# A minibinder against a staphylococcal DUF2487 protein

The target is a DUF2487 domain-containing protein from Staphylococcaceae.

Target sequence: MLYNNRDLRVLKDEIEFVDTAIVPFSNVDFDGNLLHHANNLELIQLITIQLEKQLKGRLMITPALTAVGGDHASLVQYRDQLTEYGFKNVVSLSFDNLEIEGIHNIKINSIPISDMDNEMKISIINDEVKSVIKQIIAVWNQ

Its site combines a stretch around E14 and F17, a helix end and loop running from Q54 to R58, and a helical face bearing K130, I133, K134, I137, W140 and N141. The binder, a helical protein of 63 residues, meets this surface mainly through its second helix.

Starting sequence: GVSQADRERVAYLANRIEAESNSDEKTDQSVLDFAADWNELVALAKKNGLSRDDVERIAREEQ

Predicted starting complex, target first:
């Protein structure tokens, strides 16, 4: 499921199957690495779109959550609300090794995609998505 | 009620999903198969008004 009116209308009826919330999380600091941060934001958006297409029946993708200055407070609030709403699993998808209680973090490889042609982008995204699905299956197993 | 064909398909998918989840070796194809199996199971459960507990019960009964 995506975070839109069409998909969310049925969430209460489907939440026992759509039991995993994916929170895309990206750093967007205005520093000397601005193009790197912009690349990562594009990359995670492409990965989450394709990931949802593969697992519509189990995943809900939240809006992308962005932060500056190493702040994780919003992610913790997302965990609290998603858990209270009924999701059995809260998974952060990020470019860092986050260790936050009650959140399963899956680290994405930061691959520079902005200069790639579309065929190469699609191939990279599909490879990353398969890797993410493998790790999510491990979360569902414990 | 749920047709026997749908009961058998639900049980087949649920048991295959369990086996795929517990496999020690996961390939690109096996993770895609897992994803497709889950999506089909949800579609069948929705078609037949089955809860997740109903699906688990059917999987045990049709073994």
């Amino acid at each position: 499921m995506l975070y839109n009116n069409r998909d969310l209308r049925v969430l209460k009826d489907e939440i026992e199957f759509v039991d995993t919330a994916i929170v895309p999380f990206s750093n967007v600091d205005f520093d000397g690495n601005l193009l790197h941060h912009a690349n990562n934001l594009e990359l995670i958006q492409l990965i989450t779109i394709q990931l949802e297409k593969q697992l519509k029946g189990r995943l809900m993708i939240t809006p992308a959550l962005t932060a500056v200055g190493g702040d994780h407070a919003s992610l913790v609030q997302y965990r609290d609300q998603l858990t209270e709403y009924g999701f059995k699993n809260v998974v952060s998808l990020s470019f860092d090794n986050l260790e936050i209680e009650g959140i399963h973090n899956i680290k994405i490889n930061s691959i520079p995609i902005s200069d790639m042609d579309n065929e190469m982008k699609i191939s990279i995204i599909n490879d990353e998505v398969k890797s993410v699905i493998k790790q999510i299956i491990a979360v569902w197993n414990q | 009620g749920v047709s026997q064909a749908d009961r058998e398909r639900v049980a087949y998918l649920a048991n295959r999903i369990e086996a795929e989840s517990n496999s020690d070796e996961k390939t690109d194809q096996s993770v895609l198969d897992f994803a497709a199996d889950w999506n089909e199971l949800v579609a069948l459960a929705k078609k037949n008004g089955l809860s997740r507990d109903d699906v688990e019960r059917i999987a045990r009964e049709e073994q």

All structures and binding outcomes here are computed predictions, and none has been measured in an assay. Each round makes one substitution in the working design, the best binder so far, and is judged against it.

## Round 1: A45T

With A45T, predicted affinity is sharply down. Binder A45, in helix 2, rests against target F17, but with threonine the complex has no reliable arrangement. The larger, branched side chain may not fit beside the ring. Alanine stays.

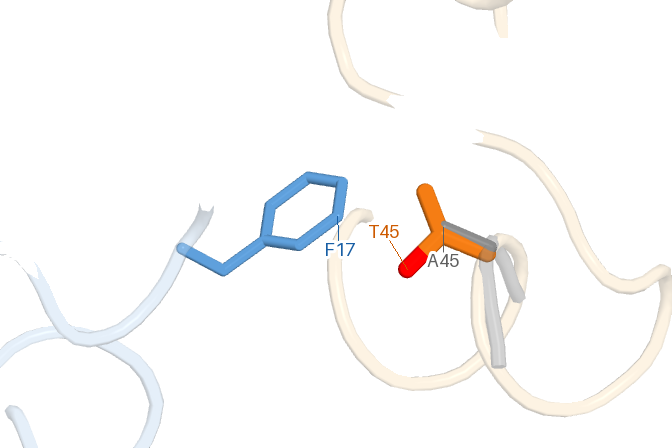
A45T beside target F17, with the old side chain gray, the new one orange and the target blue. Dashes in these pictures mark polar contacts in a single prediction; the discussion ignores those that don't recur across predictions.

## Round 2: F34W

What F34W produces is much weaker predicted binding. Binder F34, in helix 2, lies against target I137 and W140, whereas the tryptophan variant cannot be placed with confidence. Both residues are aromatic, so the bulk or shape of the indole is the likely obstacle. Phenylalanine is retained.

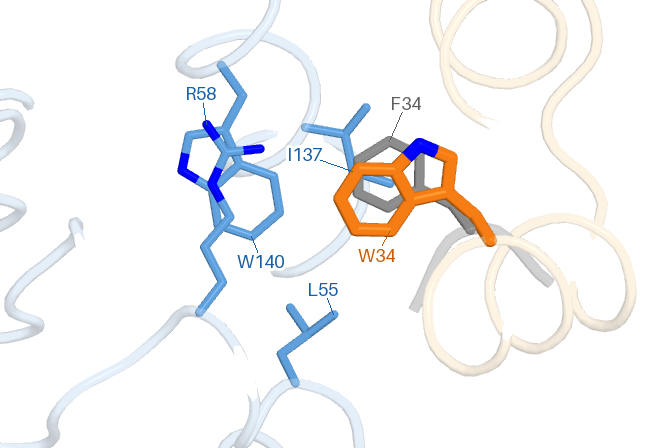
F34W with target L55, R58, I137 and W140.

## Round 3: S21H

If S21H were made, binding would be expected to suffer severely. Binder S21, in helix 1, hydrogen-bonds through its backbone to target N141. Histidine leaves no dependable model of the complex, perhaps because its ring prevents so close an approach. Serine stays.

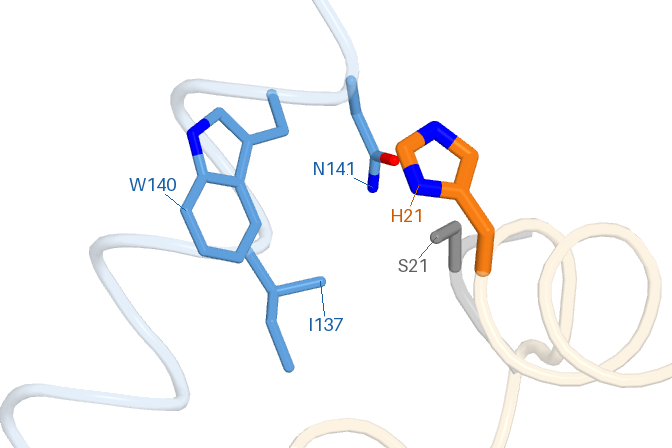
S21H with target I137, W140 and N141.

## Round 4: N22K

With N22K, predicted affinity is up. Asparagine and lysine alike only graze target N141 from helix 1, so the contacts do not explain the gain. Lysine generally favors helices more than asparagine does, and may steady the binder itself. N22K enters the working design.

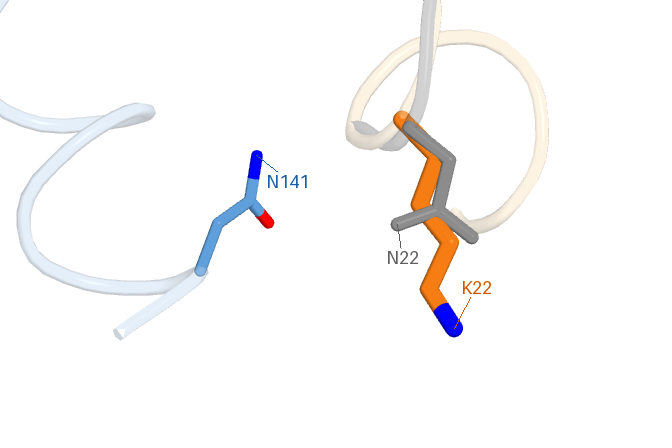
N22K beside target N141.

## Round 5: V31A

V31A produces far weaker modelled binding. From helix 2, binder V31 touches target I133 and K134, while alanine reaches only I133. Binder K26 also loses target I137, and binder D28 shifts its salt bridge from target K130 to K134. A methyl group seems too small to seat this region, and valine stays.

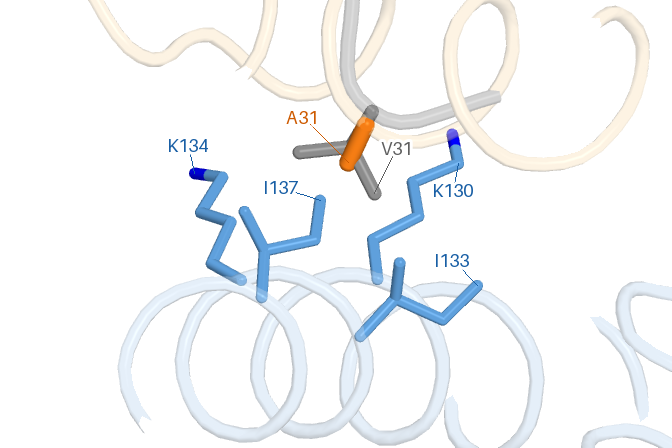
V31A with target K130, I133, K134 and I137.

## Round 6: K26R

Making K26R would, by prediction, badly compromise binding. Binder K26, in a loop, lies along target K134 and I137, with a hydrogen bond from its backbone to K134. Arginine keeps only the I137 contact. Binder S21 loses a hydrogen bond to target N141, though binder D28 gains a salt bridge to K134. Since charge is conserved, lysine's slimmer shape probably matters. It is retained.

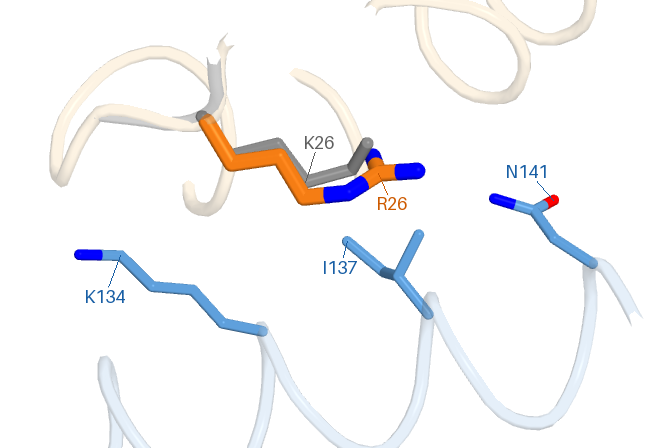
K26R with target K134, I137 and N141.

## Round 7: N39D

For N39D, computed affinity falls steeply. Binder N39, in helix 2, hydrogen-bonds to the target backbone at Q54 and G57, whereas aspartate merely brushes G57. Binder V31 and L32 also lose target K134 and K130, respectively. An amide can donate hydrogen bonds to backbone carbonyls and a carboxylate cannot, which plausibly explains the loss. Asparagine stays.

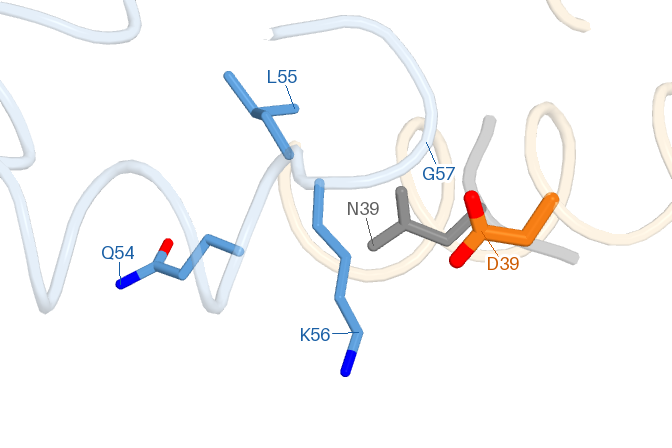
N39D with target Q54, L55, K56 and G57.

## Round 8: D28L

What D28L yields is much looser predicted binding. Binder D28, in helix 2, forms a salt bridge with target K130 while sitting near the like-charged D127. Leucine still touches K130 but cannot pair with its charge, and binder L32 loses that lysine. The salt bridge appears to outweigh any repulsion, and aspartate stays.

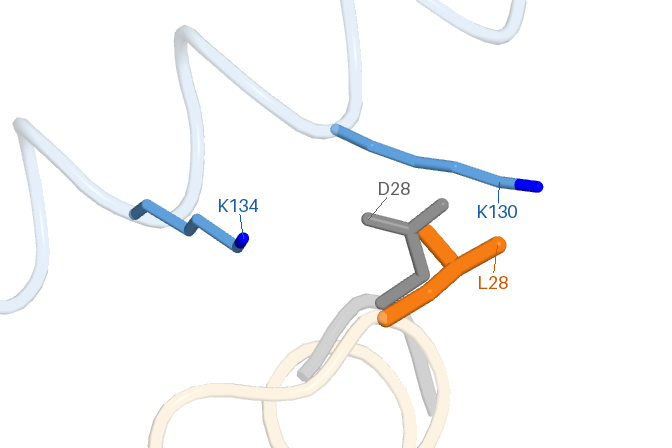
D28L with target K130 and K134.

## Round 9: L32Y

If L32Y were made, predicted binding would be greatly impaired. Binder L32, in helix 2, leans on target K130, but tyrosine finds no lasting partner. Packing also lapses between binder D28 and K130, and between binder V31 and target K134, although binder N39 gains a hydrogen bond to the target's K56 backbone. The ring may unseat this end of the helix. Leucine is kept.

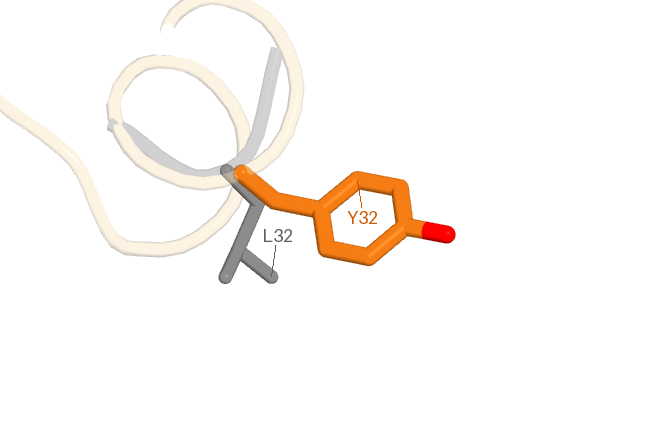
L32Y, with the old binder laid onto the new pose and no target residue close enough to draw.

## Round 10: W38Q

With W38Q, predicted affinity is down. Binder W38, in helix 2, nestles against target F17, G57 and R58 and hydrogen-bonds to the G57 backbone. Glutamine touches L55 and R58 instead. Binder A35 loses target L55, and binder V42 and V55 lose F17.

New contacts do form: binder N39 and R52 bond to the target backbone at K56 and F17, respectively, and binder K46 settles against target E14. These apparently cannot replace the nonpolar packing around the indole. Tryptophan stays.

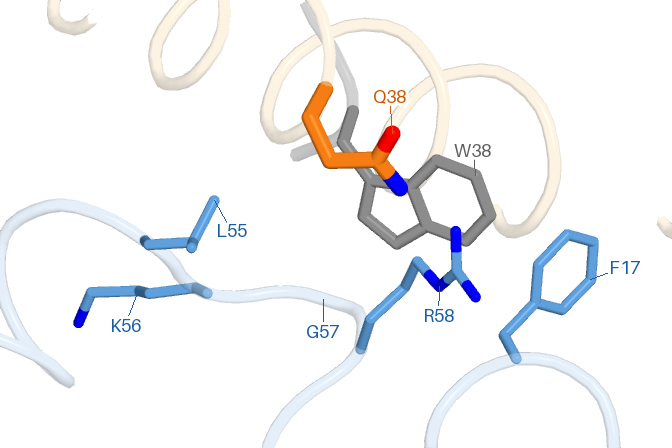
W38Q with target F17, L55, K56, G57 and R58.

## Round 11: A45V

A45V produces far weaker computed binding. Alanine's contact with target F17 again gives way to an uncertain complex. Valine resembles threonine in shape but has no hydroxyl, so their shared bulk or branching is a likelier cause than polarity. Alanine remains.

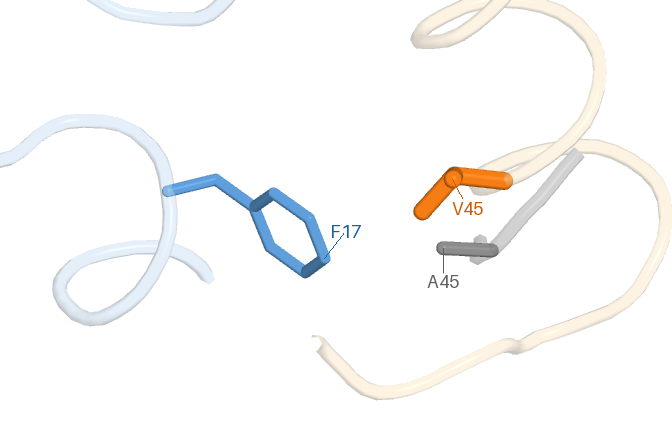
A45V beside target F17.

## Round 12: V42N

Making V42N would be expected to damage binding heavily. Binder V42, in helix 2, covers target F17 and G57, and with asparagine no trustworthy placement emerges. A small amide may be a poor packing partner for this patch. The substitution is dropped.

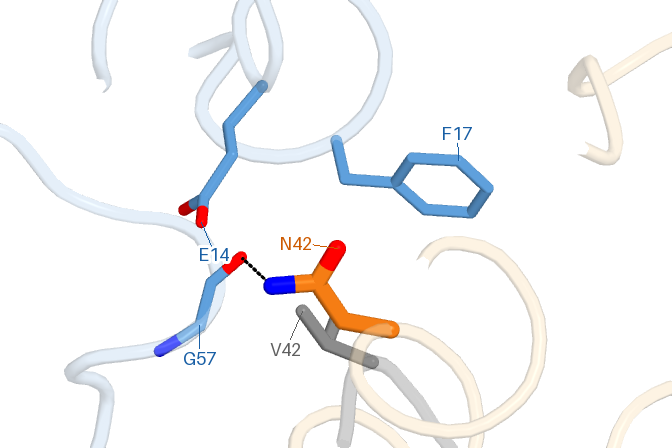
V42N with target E14, F17 and G57.

## Round 13: D28E

For D28E, modelled affinity drops. Glutamate gives up aspartate's salt bridge to target K130 and touches target Q54. Binder V31 and L32 likewise trade target K134 and K130 for Q54, with V31 also reaching L55, while binder F34 loses target I137. The longer side chain seems to favor a shifted pose despite its unchanged charge. Aspartate stays.

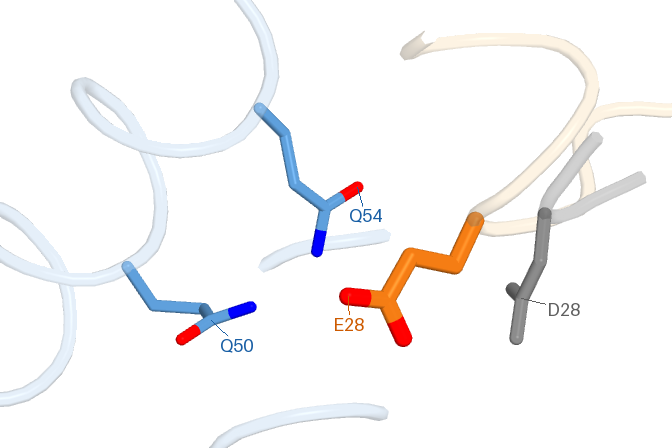
D28E with target Q50 and Q54, the old binder laid onto the new pose.

## Round 14: D37H

What D37H produces is tighter predicted binding. Neither residue at this helix 2 position holds a persistent contact with the target, so the interface offers no direct explanation. Removing a negative charge or stabilizing the helix might contribute. D37H joins N22K in the working design.

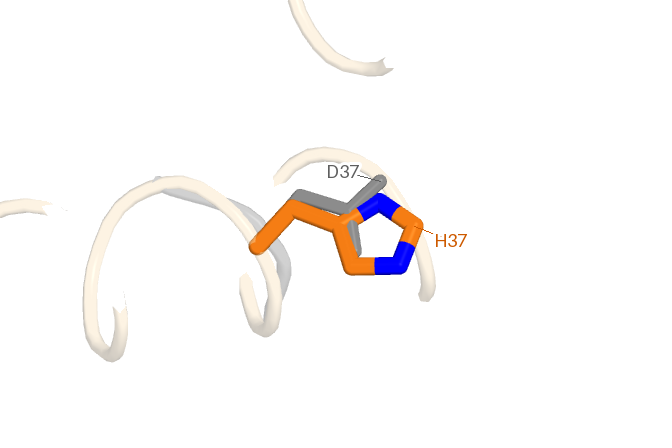
D37H, with no target residue close enough to draw.

## Round 15: V42H

If V42H were made, binding would be expected to improve. Histidine preserves valine's contacts with target F17 and G57, reaches target E14, and hydrogen-bonds to both E14 and the G57 backbone. Its flat ring probably supplies packing surface that asparagine lacks, along with polar atoms that valine lacks. V42H is carried forward.

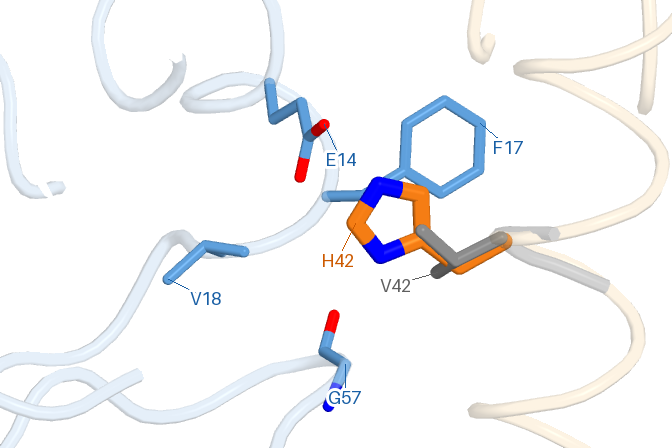
V42H with target E14, F17, V18 and G57.

## Round 16: V31M

With V31M, predicted affinity is far lower. Methionine keeps valine's contact with target K134 but exchanges I133 for I137. Binder K26 loses I137 and binder L32 loses target K130, though binder W38 gains a hydrogen bond to the target's F17 backbone. Taken with V31A, this suggests a space suited to valine's size and shape. Valine stays.

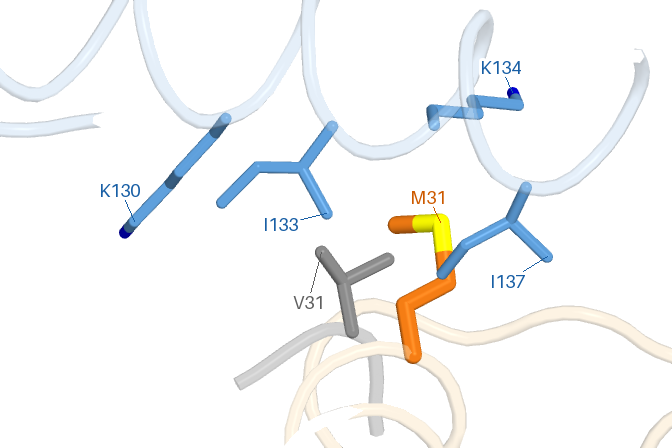
V31M with target K130, I133, K134 and I137.

## Round 17: K46N

K46N yields much weaker modelled binding. Binder K46, in helix 2, forms a salt bridge with target E14, which asparagine replaces with packing and a hydrogen bond. Binder K26 and L32 lose their packing against target K134 and K130, respectively, while binder D28 gains a salt bridge to K134. A neutral partner for E14 seems insufficient at this position, and lysine is retained.

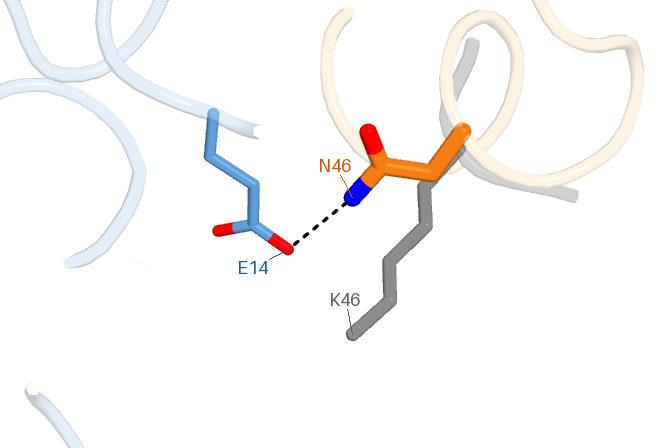
K46N beside target E14.

## The design with N22K, D37H and V42H

The best design overall carries N22K, D37H and V42H. It is predicted to bind far better than the starting design, with a confidently modelled interface.

Final sequence: GVSQADRERVAYLANRIEAESKSDEKTDQSVLDFAAHWNELHALAKKNGLSRDDVERIAREEQ

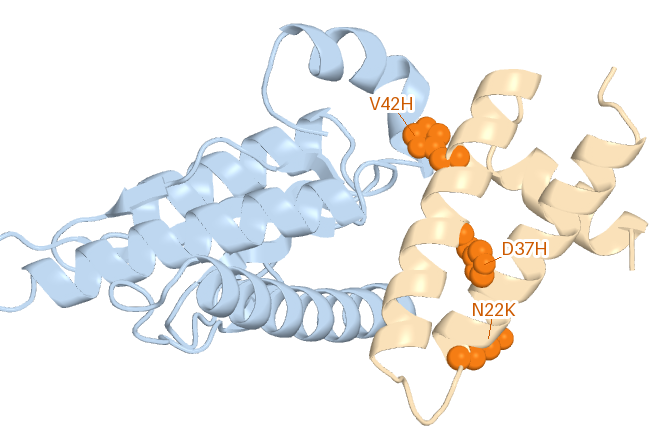
The whole final complex, with the target pale blue, the binder pale orange and the side chains of K22, H37 and H42 as orange spheres.

## What the target asks of a binder

Around target F17 and G57, the predictions favor rings that both pack and hydrogen-bond, as binder W38 and H42 do. They also favor an amide at binder position 39 to engage the target backbone, a small alanine at 45, and a positive charge at 46 for target E14. Binder A35, R52 and V55 line this region too, but their preferences are untested.

Along the target helix from K130 to N141, the predictions favor a close fit: a small serine at binder position 21, lysine at 26, a short acid at 28 for target K130, and nonpolar valine, leucine and phenylalanine at 31, 32 and 34. Outside the main contacts, binder K22 and H37 are preferred for reasons that remain uncertain.

The changes to avoid, by these predictions, are added bulk at binder positions 21, 32, 34 and 45, a change of size at 31, amides at 38, 42 and 46, an acid at 39, and loss of the acid at 28. Even K26R and D28E are disfavored, which suggests that this surface reads a side chain's shape as well as its charge.